# Substitutions in a minibinder against a Gorillibacterium copper amine oxidase-like N-terminal domain-containing protein

The target was a copper amine oxidase-like N-terminal domain-containing protein from Gorillibacterium.

Target sequence: MKTKRLVVLFTAFTLLFGASVYAESMWGDYNGFSKIKVRVEGNELKVSDNEVPALVMNERTMIPLHQVASELRSLVNWNSATQTVEVYKPNVNMVFAQDVSKEDFTIKRPFARVDLGQTVDFVVCIDVDNLNVPVDGFRVSIVAPNGDTVANSNLIALRNPKDTSFWYYWPIKVAFSQKGNYKVKFAFQHKGEFVVVSEKTIVSK

Starting minibinder sequence: MIEITKEQVERALEFAEQVKNGEAAKVETDDNGVTQYEFAEGGYLFEIGDNFFFNLDDSPFPLAQAAS

Predicted complex (target, then binder):
Amino acid sequence: MKTKRLVVLFTAFTLLFGASVYAESMWGDYNGFSKIKVRVEGNELKVSDNEVPALVMNERTMIPLHQVASELRSLVNWNSATQTVEVYKPNVNMVFAQDVSKEDFTIKRPFARVDLGQTVDFVVCIDVDNLNVPVDGFRVSIVAPNGDTVANSNLIALRNPKDTSFWYYWPIKVAFSQKGNYKVKFAFQHKGEFVVVSEKTIVSK
Amino acid sequence: MIEITKEQVERALEFAEQVKNGEAAKVETDDNGVTQYEFAEGGYLFEIGDNFFFNLDDSPFPLAQAAS
Repeated sequence: MKTKRLVVLFTAFTLLFGASVYAESMWGDYNGFSKIKVRVEGNELKVSDNEVPALVMNERTMIPLHQVASELRSLVNWNSATQTVEVYKPNVNMVFAQDVSKEDFTIKRPFARVDLGQTVDFVVCIDVDNLNVPVDGFRVSIVAPNGDTVANSNLIALRNPKDTSFWYYWPIKVAFSQKGNYKVKFAFQHKGEFVVVSEKTIVSK
Repeated sequence: MIEITKEQVERALEFAEQVKNGEAAKVETDDNGVTQYEFAEGGYLFEIGDNFFFNLDDSPFPLAQAAS
């Protein structure tokens, strides 16, 4: 049996007039309010148990800004001391290269497609700009067409935490044993949460 | 289920930037701690605790203000 919480911040003025305090919603409850399922650009919003979902409050649809902004691959900082929401959209570009010169960082033989069945040593060349928010670091991962993670970096710290732009070169070896799209994902860790801010495809065929 | 477009989220983020810059046309906080931000072009942003909310229909929240 689900627990219906009748005592929340707004219960005093809505308890006597609320239409659904005792009703079980289709998608469950949060603090006595009915949840709403949300899609952002066709992608269903995932909300963890410790995050605030979209809700009905006093017959009003209330859509949580932080959660939907994260779906748009943006970093969101809420500053409770100043009562402000800060949104940052860093620019992260990736190029795949067979080699990178150690002397001058020349990118050699860039590619976007590999032959099915090949094992390829390559470098993910990453260009970050417009990083105007502190981050804990970043991680790079590669996901096979079936959804399995086939490569994953450690959490990588910024060389200088105050830099708003930088390059990073991630050497990696991948066996492209599946036909289809391998997705290379770049994620910042921001306030303990990983947010994917860039994704690029390597086609295996 | 509610479908939200990129444009609708970006509009709400623009409202958040206006709040950051002190540019909301009207700010009201009720006795329950619900803060409503109203913008000159229309629309609202709501703050409850550490969480911001928006809506798609530009309706105000029924604030519990006994002395307002």

All structures here were predicted, and every verdict on binding was computed from their interfaces rather than measured.

## I4V/N21R

The I4V/N21R mutant performed on a par with the starting sequence in silico and was not kept. In the binder's N-terminal loop, V4 preserved what I4 had provided: side-chain contact with target V38 and I63, and backbone hydrogen bonds to target R39 and E41. The site therefore seemed to accept a smaller branched hydrophobe. On the binder's helix, R21 only grazed target W78.

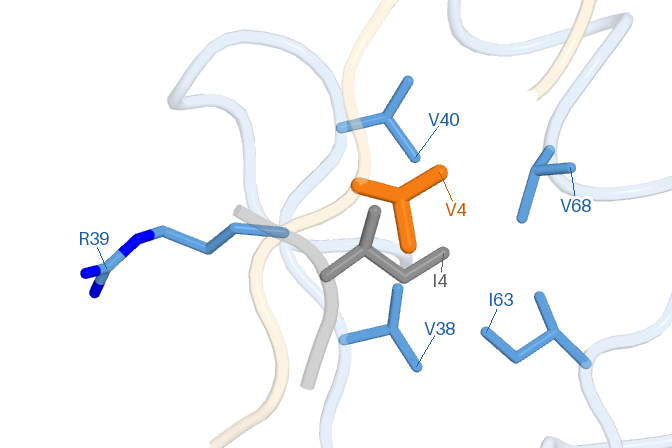
I4V is shown with target V38, R39, V40, I63 and V68, with the old side chain gray, the new one orange and target residues blue. Throughout, dashed lines are the polar contacts of just the one model drawn; the text counts only contacts that most of the models share.

## F54T/N55F

F54T/N55F underperformed the parent sequence by a wide margin in silico and was discarded. The mutant could not be placed reliably on the target. In the parent, F54 on binder strand 4 had hydrogen-bonded through its backbone to target I63 and rested its ring against target I63, L65 and V68, whereas N55 had been marginal. A small, polar threonine would cover that hydrophobic patch poorly, although the added bulk at 55 may also have contributed.

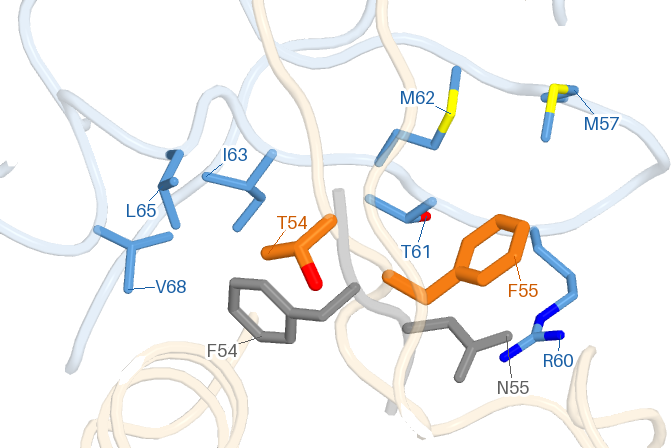
F54T/N55F is shown with target M57, R60, T61, M62, I63, L65 and V68.

## E47Q/F54Y/F61Y

In silico, E47Q/F54Y/F61Y greatly underperformed the parent sequence, which stayed in place. Binder Y54 kept the backbone bond to target I63 but lost the side-chain contacts of F54, possibly because a hydroxyl is costly to bury among aliphatic residues. The binder moved, and its N-terminal segment lost backbone bonds to target E41 and a salt bridge to target R39. Binder Y61 reached more of the target than F61 had, adding L9, N58 and R60, while binder Q47 only brushed target W78.

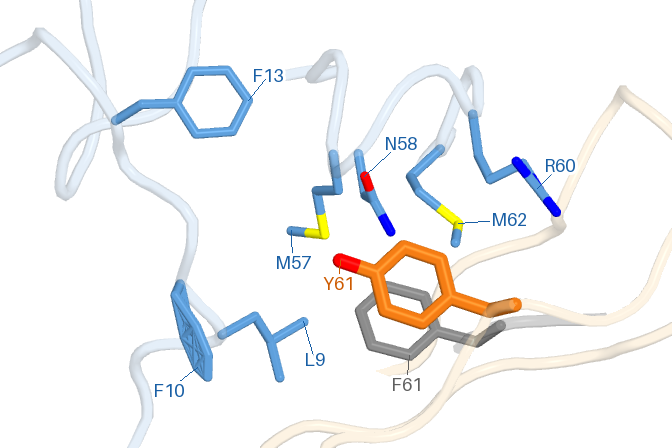
F61Y is shown with target L9, F10, F13, M57, N58, R60 and M62.

## D50L/N55K

D50L/N55K made no real difference in silico and was set aside. Binder loop position 50 stayed clear of the target with either residue. Binder K55 gained contact with target M62 but brought its positive charge near target R60, and these effects may have cancelled.

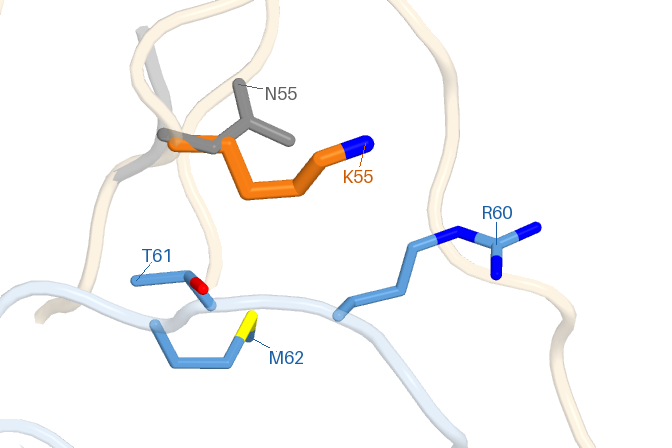
N55K is shown with target R60, T61 and M62, with the parent overlaid on the mutant's pose.

## E3D/A64S

The E3D/A64S mutant matched the parent sequence in silico without replacing it. Binder D3 retained the salt bridge to target R39, though the shorter side chain no longer lay against that arginine. Binder position 64 was outside the interface before and after.

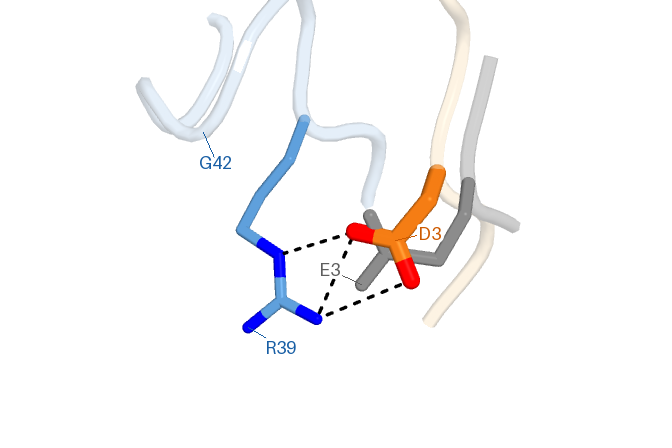
E3D is shown with target R39 and G42.

## F46Y/D50W/F54L

With F46Y/D50W/F54L, the binder underperformed severely in silico, and the substitutions were dropped. No dependable bound arrangement emerged. Two interface phenylalanines had changed together: binder F46, which lay against target M62, and binder F54, over target I63, L65 and V68. The added hydroxyl or the smaller leucine could each have disturbed the hydrophobic fit, and an effect of tryptophan at the previously noncontacting position 50 could not be excluded.

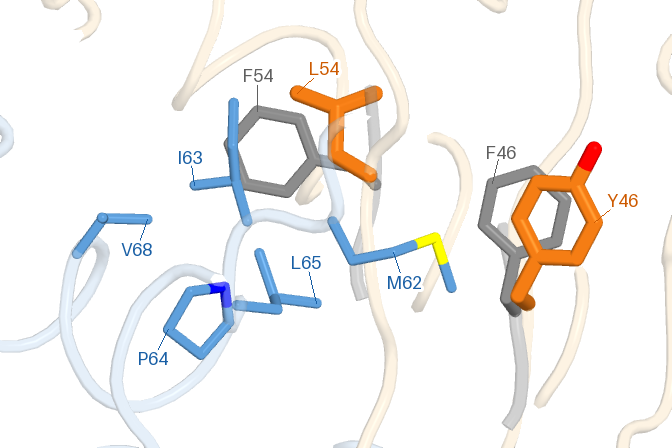
F46Y and F54L are shown on the parent's pose with target M62, I63, P64, L65 and V68.

## V9I/E14S/N21R

V9I/E14S/N21R outperformed the parent sequence in silico and became the new parent. All three substitutions lay on the binder's helix. I9 kept the contacts of V9 with target V68, A69 and L72 and also reached target V40, consistent with an extra carbon filling hydrophobic space. Binder R21 now lay against target W78, an aromatic partner that suits arginine, while binder S14 skimmed target W78 and V85.

Binder K6 and L13 also gained contacts with target V87 and V76, respectively, suggesting a better-seated helix. N21R had brought no gain alongside I4V, so it may have needed its new partners, but no substitution was isolated.

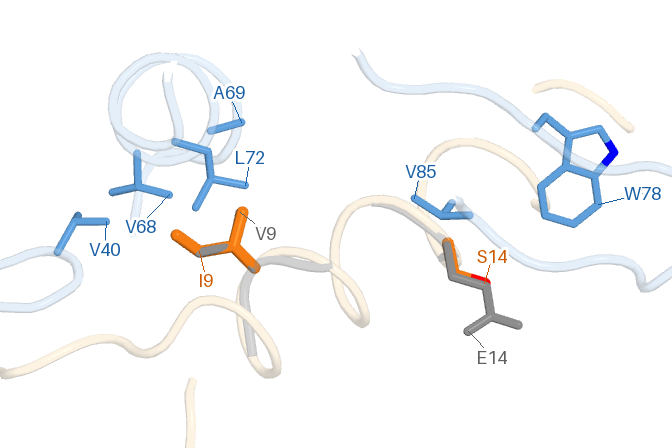
V9I and E14S are shown with target V40, V68, A69, L72, W78 and V85, with the parent overlaid on the mutant's pose.

## E3V/L45F/F53D

E3V/L45F/F53D was rejected after heavily underperforming the new parent sequence in silico. Its position on the target was unresolved. F53, on binder strand 4, had covered target V52, M62, I63 and P64, and aspartate would put a charge on that nonpolar surface. This was a plausible cause, but valine also removed the salt bridge from binder E3 to target R39, and L45F enlarged a binder residue near target L65.

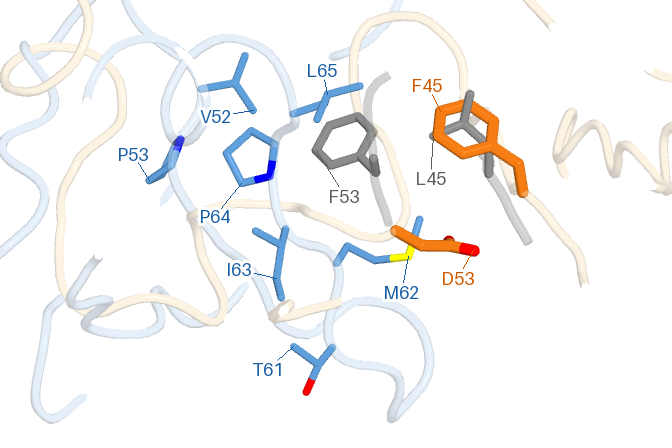
L45F and F53D are shown on the parent's pose with target V52, P53, T61, M62, I63, P64 and L65.

## E3Y/I4K

The E3Y/I4K mutant also underperformed drastically in silico and was not pursued. It yielded no trustworthy complex. Lysine put a charge where binder I4 had nestled against target V38 and I63, a much harsher change than the valine tolerated earlier. Tyrosine simultaneously removed the acid that paired with target R39, so the causes could not be separated.

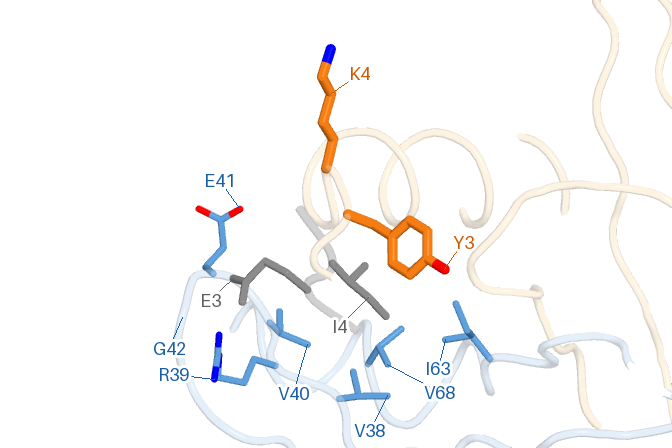
E3Y/I4K is shown on the parent's pose with target V38, R39, V40, E41, G42, I63 and V68.

## N32R/F54L/N55T

N32R/F54L/N55T underperformed in silico, leaving the parent sequence unchanged. Binder L54 held on to target I63 through both backbone and side chain, but no longer reached target L65 or V68. Leucine thus appeared to be only a partial stand-in for the ring. Binder R32 gave up the loop contact of N32 with target L9 for glancing ones with target M57 and N58, and binder T55 remained peripheral.

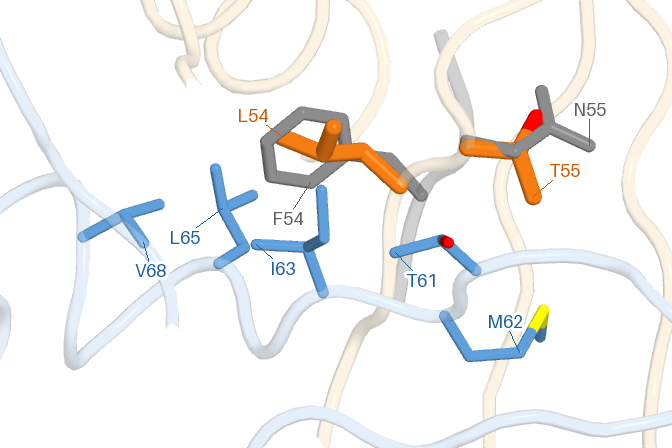
F54L and N55T are shown with target T61, M62, I63, L65 and V68.

## E3D/I48L/F61Q

In silico, E3D/I48L/F61Q was level with the parent sequence, and it was not adopted. Binder D3 again paired with target R39, and binder L48 kept target M57 while losing target L9. Binder F61 had touched target F13, M57, N58, R60 and M62, but Q61 retained only M62. That loop ring was apparently dispensable here, although new contacts in the altered pose, including a hydrogen bond from binder S14 to the backbone of target V85, may have compensated.

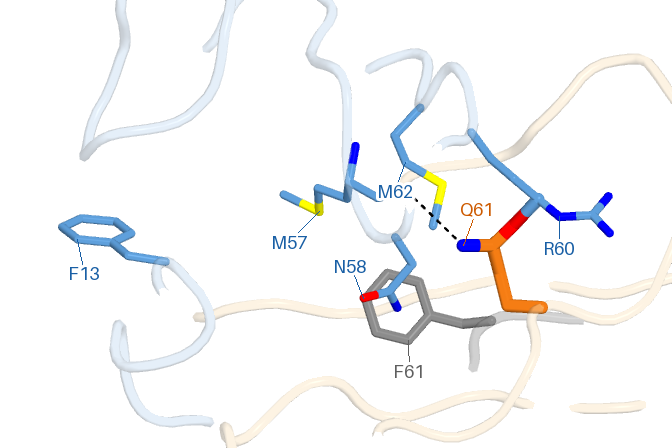
F61Q is shown with target F13, M57, N58, R60 and M62.

## I4K/F54K

I4K/F54K underperformed the parent sequence sharply in silico and was abandoned. The prediction settled on no credible binding mode. Binder I4 and F54 had both contacted target I63, with target V38, L65 and V68 around them. Two lysines in this hydrophobic region would be expensive to strip of water and could repel each other.

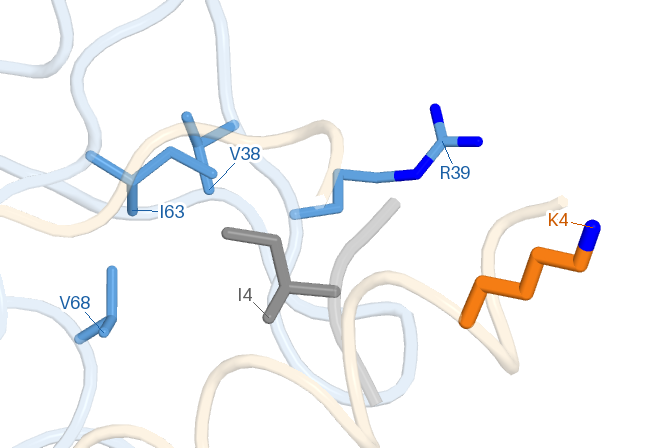
I4K is shown on the parent's pose with target V38, R39, I63 and V68.

## I2P/E10I

The I2P/E10I mutant outperformed the parent sequence in silico and took its place. On the binder's helix, I10 contacted target V85 as well as V87, which E10 had already touched. Replacing an acid with a hydrophobe plausibly suited these two valines.

In the binder's N-terminal loop, P2 traded the contacts of I2 with target I36 and T61 for one with target V38. It kept the backbone bond to target R39 but lost that to target K37, as expected for a residue without an amide hydrogen. As the binder resettled, its I4 and K6 lost their backbone bonds to target E41, while its L56 gained one to target T61, extending the strand pairing. Either substitution, or both, could have produced the gain.

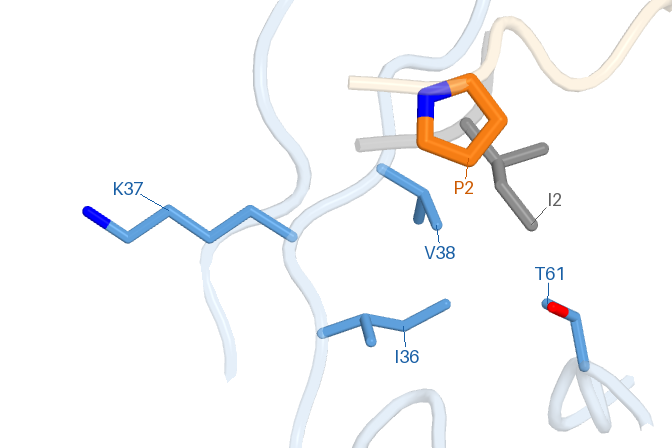
I2P is shown with target I36, K37, V38 and T61.

## F53W/N55T/Q65K

F53W/N55T/Q65K neither outperformed nor underperformed the updated parent sequence in silico, so it was left behind. Binder W53 preserved contact with target V52, M62, I63 and P64, lost target W27, and added target L55 and M57. The site evidently had room for a larger aromatic. Binder T55 stayed marginal and binder K65 lay off the interface. The tolerance of N55T here suggested that F54L or N32R had caused the decline in N32R/F54L/N55T.

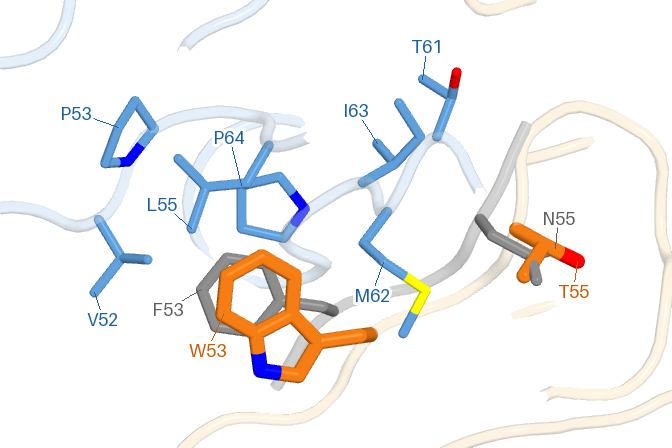
F53W and N55T are shown with target V52, P53, L55, T61, M62, I63 and P64.

## R21E/Y44R

R21E/Y44R underperformed the parent sequence in silico and was not retained. Binder R21 had rested against target W78, whereas E21 made only fleeting contact with target W78, S80 and K191. On binder strand 3, R44 replaced a noncontacting tyrosine and placed a positive charge near target R60, which lost its hydrogen bond from binder S59. Weaker contact with the tryptophan and charge repulsion were both plausible causes, and a new salt bridge from binder E17 to target K191 did not offset the loss.

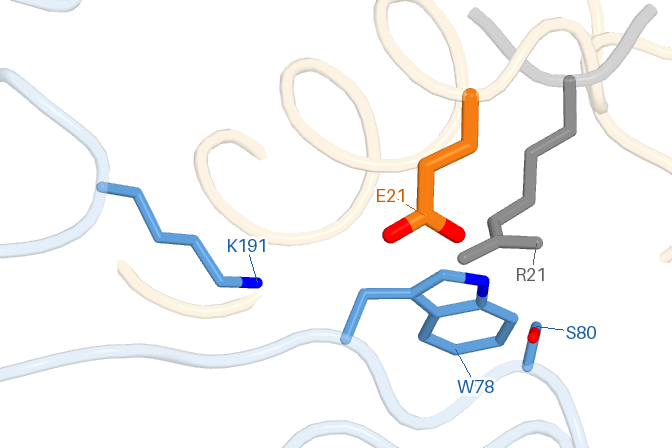
R21E is shown with target W78, S80 and K191.

## E3Q/L63V/A67W

E3Q/L63V/A67W left in silico performance essentially unchanged and was not carried forward. Binder Q3 still lay along target R39 and hydrogen-bonded to the backbone of target G42, though no longer to that of E41. The parent's E3 had already ceased to form a salt bridge, which may explain why its charge was expendable. Binder positions 63 and 67 remained away from the target.

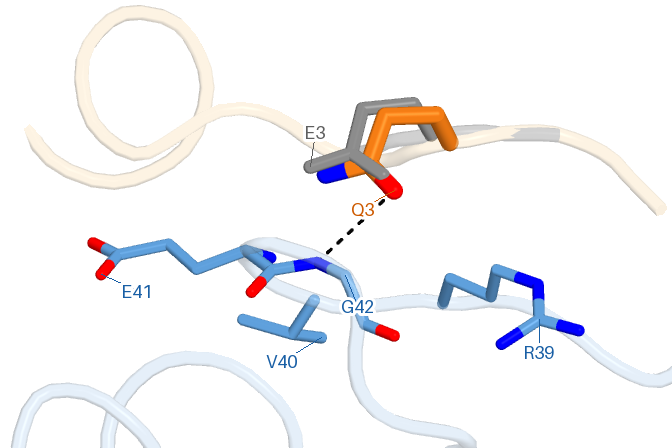
E3Q is shown with target R39, V40, E41 and G42.

## The resulting design and what the target favored

The best design combined V9I/E14S/N21R with I2P/E10I. It far outperformed the starting sequence in silico, and its interface was predicted with confidence.

Final sequence: MPEITKEQIIRALSFAEQVKRGEAAKVETDDNGVTQYEFAEGGYLFEIGDNFFFNLDDSPFPLAQAAS

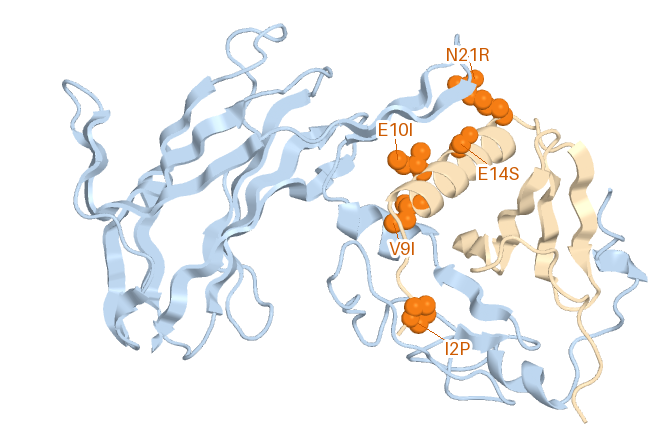
The whole final complex is shown with the target pale blue, the binder pale orange and the side chains that differ from the start as orange spheres.

The predictions favored a binder that paired its backbone with the target in two places: binder residues 2 and 4 with target R39, and binder residues 52, 54 and 56 with target L65, I63 and T61. Around this framework they favored phenylalanine at binder 54 over target I63, L65 and V68, phenylalanine or tryptophan at binder 53 over target V52, M62 and P64, and isoleucine or valine at binder 4 against target V38 and I63.

On the binder's helix, the preferred combination had hydrophobes at 9, 10 and 13, covering target L65, V68, A69, L72, V76, V85 and V87, with serine at 14 and arginine at 21 beside target W78. Proline suited binder position 2 when paired with I10. Binder position 3 accepted glutamate, aspartate or glutamine, and position 61 tolerated glutamine. Substitutions at the noncontacting binder positions 63 to 65 and 67 brought no evident change.

The predictions disfavored every mutant that replaced binder F54 or put a charge at binder 4 or 53, as well as the one pairing an acid at 21 with an arginine near target R60. Because substitutions were always tested in groups, these preferences were inferences about predicted binding, best supported where a pattern recurred, as it did at F54.